# A minibinder for a Lactobacillales 3'-5' exonuclease

Let's begin with the surface our binder covers. The target is a 3'-5' exonuclease from Lactobacillales, and this patch is mostly loops, with a few helical residues. It offers aromatic rings, exposed backbone and several acidic side chains.

Here is the target: MKNKELIYWVDLTGPAVFDEIVRLTIMDINNNVLFNHTFNTKLVDWWYSDLNGIKPEETYNEQQFENYKNKIQTIFNHASKLITFNASTFFLEKQGINLINKQIIDLADPFRVAGDENDTIDNLCTYYGYKLPDNIYSRTGINYAKAINYCWHKMGSNRKA

And here is our starting minibinder, 84 residues long: SKEAEKAEILERFRIYMLEFDEEYAKKGKRLEARLEKMLAEGEDPEEARADYEARLKRLDGAKEAMAKRFREVEKRQLARVDNQ

A model of the two together, with the target as the first chain:
Amino acid sequence: MKNKELIYWVDLTGPAVFDEIVRLTIMDINNNVLFNHTFNTKLVDWWYSDLNGIKPEETYNEQQFENYKNKIQTIFNHASKLITFNASTFFLEKQGINLINKQIIDLADPFRVAGDENDTIDNLCTYYGYKLPDNIYSRTGINYAKAINYCWHKMGSNRKA
Amino acid sequence: SKEAEKAEILERFRIYMLEFDEEYAKKGKRLEARLEKMLAEGEDPEEARADYEARLKRLDGAKEAMAKRFREVEKRQLARVDNQ
């Protein structure tokens, strides 16, 4: 059975156009993990390590994003809807992934539209009652993807109404 | 060289600061739009403006904290180049 809806989580080396994806996790809405890898990047040091919990040295023996590009593309090709948090498609597309004709649902958008200045994954989780590990260096991409899926289901609880 | 490495660090943080300023300007615009919507929907003007001012104060505090964080990390990276 094809997965029409997927959850994804992206960690970056930083927010600028020269930054790169350092971790990608892709999951279906039933919490089955379809992809979960960190990547060797061209940057040997980045300041986001204190925000995402990924130290540069942890990535030195990983494969580059390019080595997974076809696998990542095949996974996304089976979905029409992608759910994420604060992860626009810019970095995926810049690094060669085609996401044309996909509906992108960024769970941070309702907070931004409402003018809520606290549009972080931690605040989303607190709002819906999901507990992420307290230590940022203990968090995994799977932790974040599960948090997104949990919050997505909570946000969609009114679909039956 | 050390000078070339420092120049790259300075340029990266210049770009970070530009994008940071744009992000916070967008958040400020969203707070303004929120206030306008509340007033258009008939919320009490004094309560709506108080809500806006409280959110703006928190946004300004977050902006200041992040700018300080950027400067601290930039200084750390520059110092690393000097120490090898």

The binder's first helix runs past the target's Pro15, Ala16, Phe18 and Trp47 and reaches its Arg112. The second faces the target's Asp45, Trp47, Asp50 and Glu117. Every structure and binding change we discuss comes from computation, and none has been observed experimentally. Each trial modifies the running best, initially this starting design, and is compared with it.

## Trial 1: R55E

The R55E variant shows reduced predicted binding. Arg55, on the binder's second helix, lies against the target's Glu117 and forms a salt bridge with it. Glutamate would turn that attraction into repulsion, a likely explanation, although the variant cannot be placed reliably. We keep the starting design.

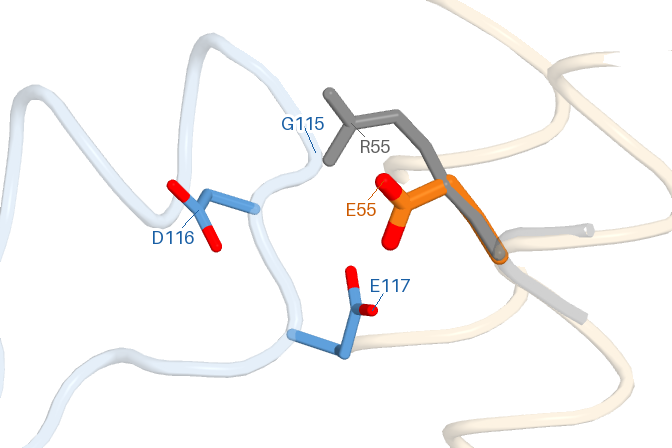
R55E is overlaid on the earlier pose near target Gly115, Asp116 and Glu117, with the old side chain gray, the new one orange and target residues blue. The close-ups each come from a single predicted structure, whose polar contacts are dashed; some don't hold up in repeat predictions, and the text doesn't count them.

## Trial 2: F20E

Compared with the running best, F20E is predicted to enhance affinity. Phe20, on the binder's first helix, has no consistent partner, and glutamate only grazes the target's Pro15. Elsewhere, binder Gln77 gains a hydrogen bond to the backbone of target Asp45, while binder Lys27 loses its salt bridge to target Asp119. The local contact explains little, so the benefit may be indirect. We carry F20E forward.

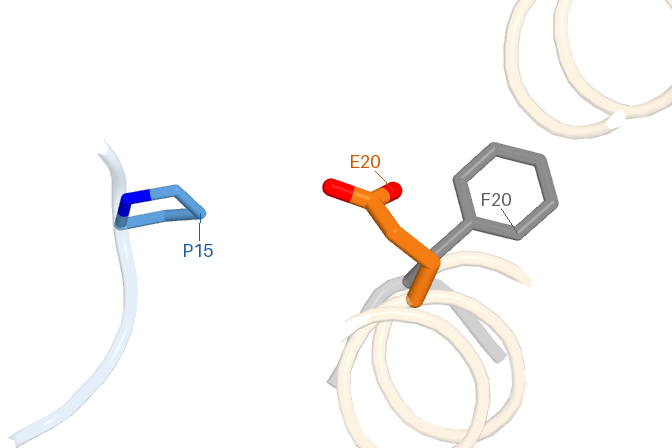
F20E is shown beside target Pro15.

## Trial 3: R69E, V73Y and Q77H

Once R69E, V73Y and Q77H are introduced, modelled binding becomes much weaker. On the binder's second helix, Arg69 and Val73 rest against target Trp47. Arg69 also pairs with target Asp50, and the binder's Gln77 bonds to the target backbone. We have no dependable new pose, but charge repulsion and crowding around the tryptophan are both plausible. We keep none of the three.

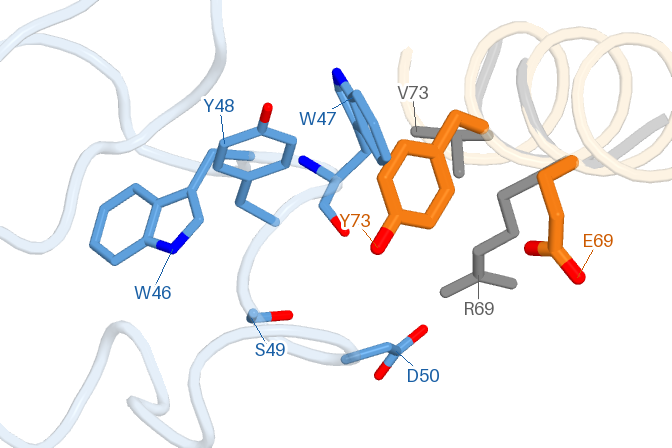
V73Y and R69E are overlaid on the earlier pose beside target Trp46 through Asp50.

## Trial 4: I15W, R69Y and V73I

According to the structural model, I15W, R69Y and V73I together sharply decrease binding. The binder's Ile15, on the first helix, normally touches target Phe18, while its Arg69 and Val73 meet target Trp47. Tyrosine cannot preserve the salt bridge to target Asp50, and the added bulk may fit poorly, though the new contacts are uncertain. The running best stands.

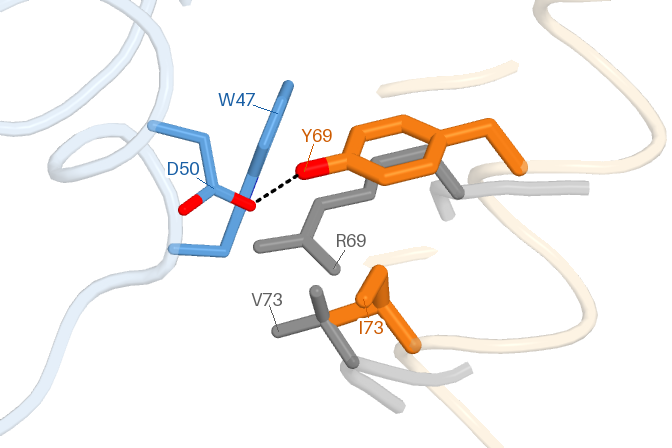
R69Y and V73I appear with target Trp47 and Asp50.

## Trial 5: R30Y, R55L and V73Y

The variant with R30Y, R55L and V73Y shows greatly reduced computed binding. Beforehand, the binder's first-helix Arg30 leans on target Arg112 despite their like charges, its Arg55 skims the target's Gly115 to Glu117, and its Val73 meets target Trp47. Afterward, no clear pose emerges. Notice that three losing combinations enlarge position 73. That suggests limited room, although none isolates the effect. We set this variant aside.

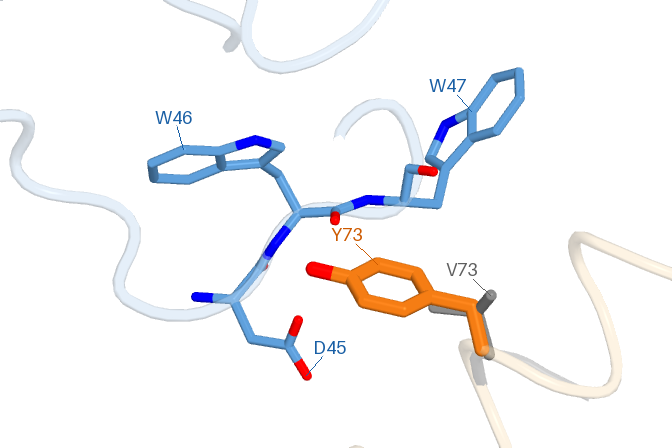
V73Y is superimposed on the earlier pose near target Asp45, Trp46 and Trp47.

## Trial 6: R12F, L31H and R76V

Together, R12F, L31H and R76V are predicted to reduce affinity severely. On the binder's first helix, Arg12 covers target Phe18 and Leu31 sits against target Gly115. On its second, Arg76 forms a salt bridge with target Asp45. Valine cannot supply that charge, but with three substitutions and an uncertain structure, we cannot assign the loss to one. All three are dropped.

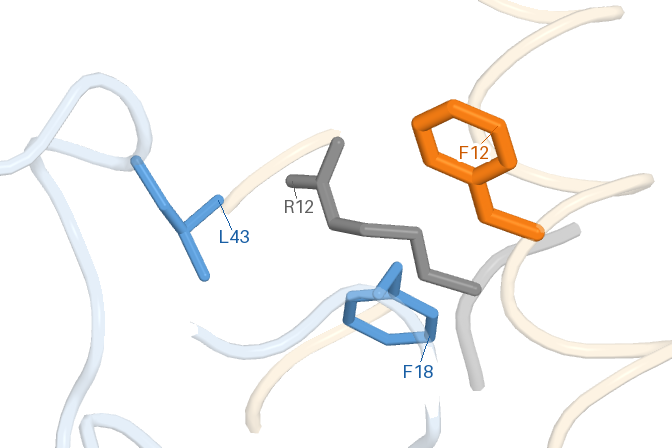
R12F appears with target Phe18 and Leu43.

## Trial 7: I15Q, Y16F and R80M

With I15Q, Y16F and R80M, the design is expected to bind far more weakly. Look at Tyr16 on the binder's first helix: it touches the target's Pro15, Ala16, Phe18, Asp19 and Trp47, and hydrogen-bonds to that aspartate. Phenylalanine lacks the necessary hydroxyl. The other substitutions put a polar group where isoleucine meets target Phe18 and remove a second-helix charge paired with target Asp45. Any of these could matter, and the new arrangement is unresolved. We keep the running best.

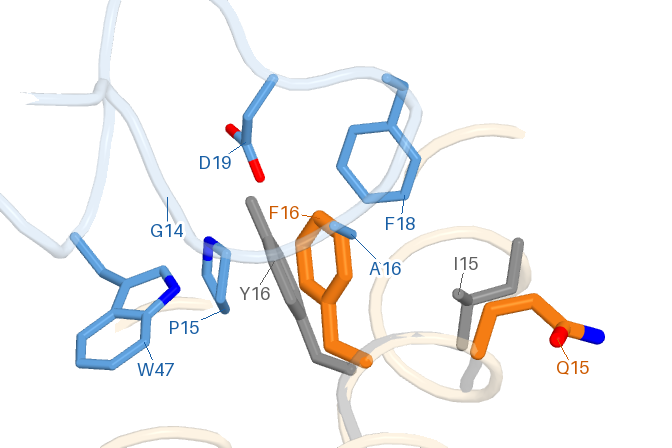
Y16F and I15Q are overlaid on the earlier pose among target Pro15, Ala16, Phe18, Asp19 and Trp47.

## Trial 8: Q77N

In the model, Q77N greatly decreases binding. The binder's Gln77 lies against target Asp45 and hydrogen-bonds to its backbone. Asparagine offers the same amide on a chain one carbon shorter, so it may fail to reach, though we have no trustworthy pose to check. Glutamine stays.

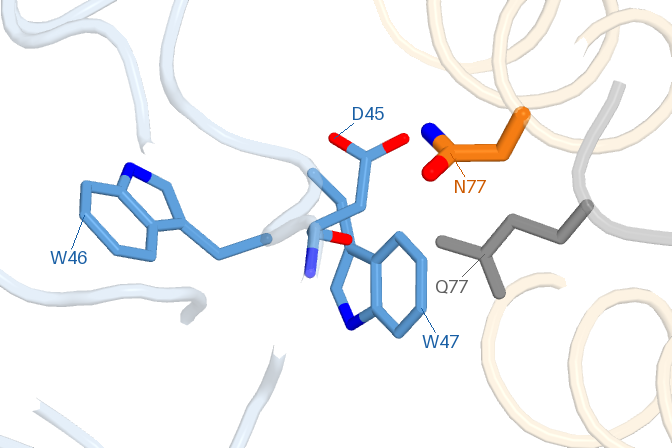
Q77N is shown near target Asp45, Trp46 and Trp47.

## Trial 9: Y16R, R34A and R58D

The variant carrying Y16R, R34A and R58D shows much poorer predicted binding. The binder gives up the well-connected ring of Tyr16 and the light touch of first-helix Arg34 on target Ala114 and Gly115. Its second-helix Arg58, which pairs with target Glu117, becomes an acid. Lost packing and repulsion are reasonable suspects, but the variant's placement is unclear. We discard it.

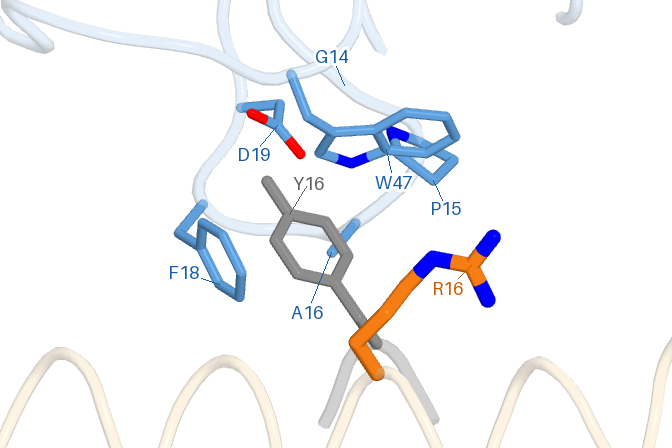
Y16R is laid over the earlier pose among target Pro15, Ala16, Phe18, Asp19 and Trp47.

## Trial 10: R76Y and Q77K

Against the running best, R76Y with Q77K is predicted to lower affinity steeply. Both original binder residues hold target Asp45, one through its charge and one through its backbone. You might expect lysine to take over the salt bridge, but no convincing pose supports that. Disrupting this pair of contacts probably contributes, and neither substitution is kept.

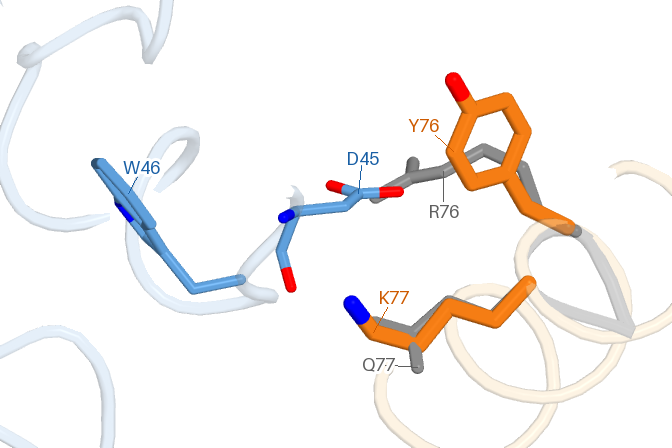
Q77K and R76Y are overlaid on the earlier pose beside target Asp45 and Trp46.

## Trial 11: K37R and R55K

Once K37R and R55K are in place, modelled binding becomes tighter. Lys37, on the binder's first helix, has no stable contact, whereas arginine hydrogen-bonds to the backbone of target Ala114. Its longer reach and multiple donors suit an exposed loop. Binder Lys55 stays positive and just brushes target Gly115 and Glu117. The new bond is an appealing explanation, but the substitutions arrive together, and both join the running best.

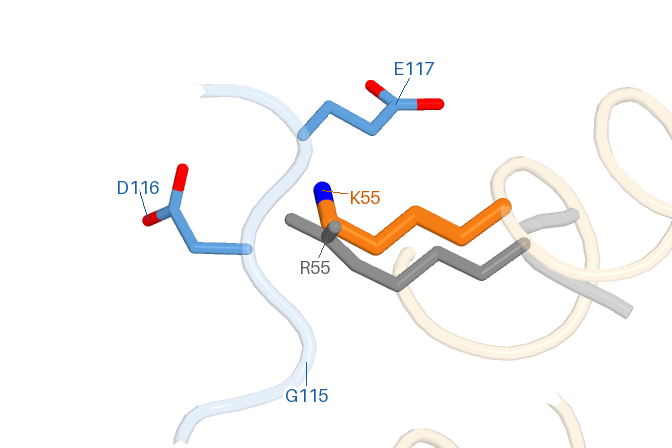
R55K appears beside target Gly115, Asp116 and Glu117.

## Trial 12: F13Q

According to the model, F13Q decreases binding drastically. Phe13, on the binder's first helix, presses against target Trp47. Glutamine's position is uncertain, but a flexible, polar amide is probably a poor replacement for a hydrophobic ring against tryptophan. We retain phenylalanine.

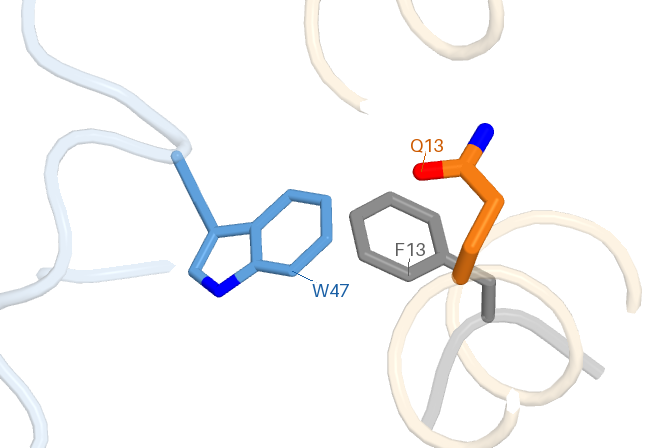
F13Q is shown with target Trp47.

## Trial 13: R12K, R30W and R37K

The R12K, R30W and R37K variant shows a large drop in computed binding. The three binder arginines contact the target's Phe18, Arg112 and Ala114, respectively. Lysines preserve charge but lose the flat guanidinium group, and tryptophan adds bulk. Without a reliable pose, we can only suspect that shape matters alongside charge. The arginines stay.

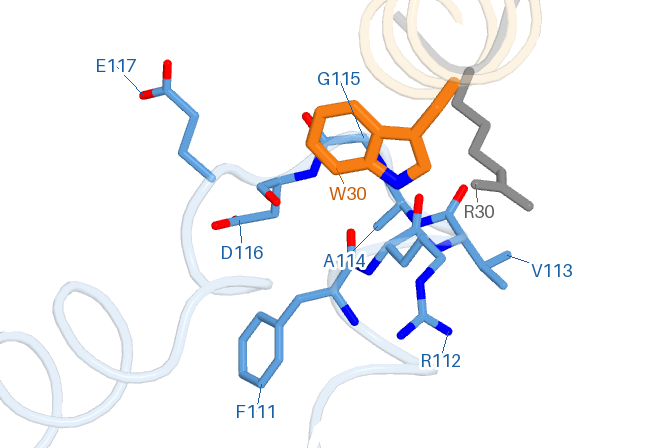
R30W is superimposed on the earlier pose beside target Phe111 through Glu117.

## Trial 14: E19I

Relative to the running best, E19I is predicted to enhance affinity. Glu19, on the binder's first helix, touches target Ala16, and isoleucine covers both that alanine and the neighboring Pro15. A branched hydrocarbon probably suits this small nonpolar patch better than a carboxylate does. We carry E19I forward.

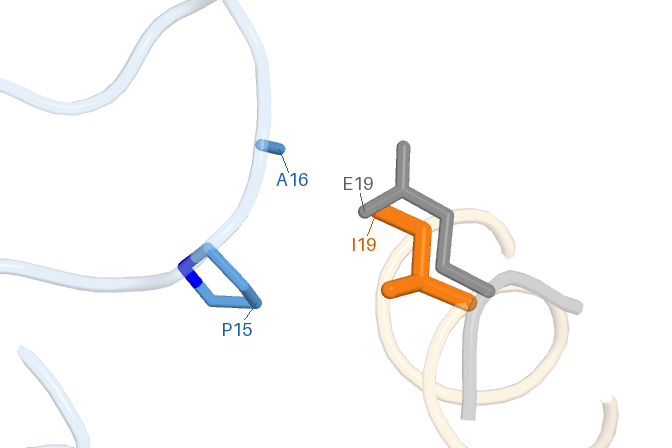
E19I appears beside target Pro15 and Ala16.

## Trial 15: E20L, F70H and V73S

With E20L, F70H and V73S, the design is expected to bind more tightly. By now the binder's Glu20 touches target Trp47, while its replacement, leucine, finds no lasting contact. On the binder's second helix, His70 and Ser73 both meet that tryptophan, as their predecessors do. Farther away, binder Arg12 adds a contact with target Leu43, and binder Lys27 regains its salt bridge to target Asp119. Smaller side chains may let the helices settle differently, but we cannot credit any one substitution. All three are kept.

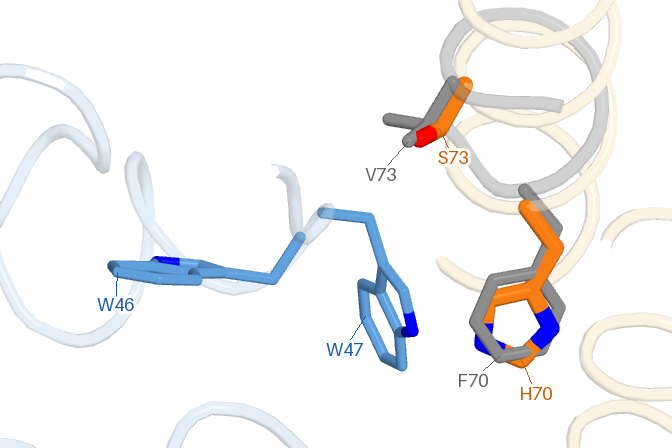
V73S and F70H are shown with target Trp46 and Trp47.

## The overall best design

Our best design combines E19I, F20L, K37R, R55K, F70H and V73S. It is predicted to bind far better than the start, and its interface is modelled with confidence.

Here is its sequence: SKEAEKAEILERFRIYMLILDEEYAKKGKRLEARLERMLAEGEDPEEARADYEAKLKRLDGAKEAMAKRHRESEKRQLARVDNQ

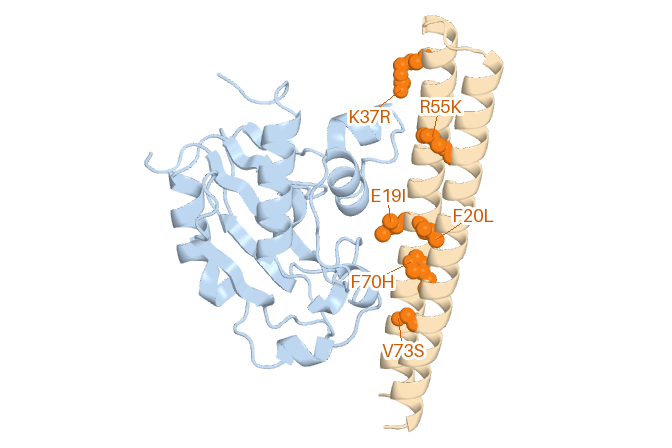
The whole final complex shows the target in pale blue and the binder in pale orange, with side chains that differ from the start as orange spheres.

## What this target wants

The predictions favor a hydrophobic center around the target's Trp47, Phe18, Pro15 and Ala16. On the binder, that means an aromatic Phe13 and a nonpolar Ile19, each supported by a single substitution. Contacts and combined substitutions also point to Arg12, Ile15 and Tyr16, with histidine accepted at 70 and a small residue at 73. Binder position 20 seems to need no direct contact.

Around that center, they favor long hydrogen-bonding side chains on the binder: Gln77 beside target Asp45 and, less certainly, Arg37 reaching the backbone of target Ala114. The binder's positive Lys27, Arg58, Arg69 and Arg80 complement the target's Asp119, Glu117, Asp50 and Asp45, respectively.

What should we avoid? The predictions argue most directly against glutamate at binder position 55, glutamine at 13 and asparagine at 77. More tentatively, because these come only in combinations, they discourage replacing Tyr16, enlarging position 73, putting an aromatic ring at 30, and removing the positive charges that face this target's acids.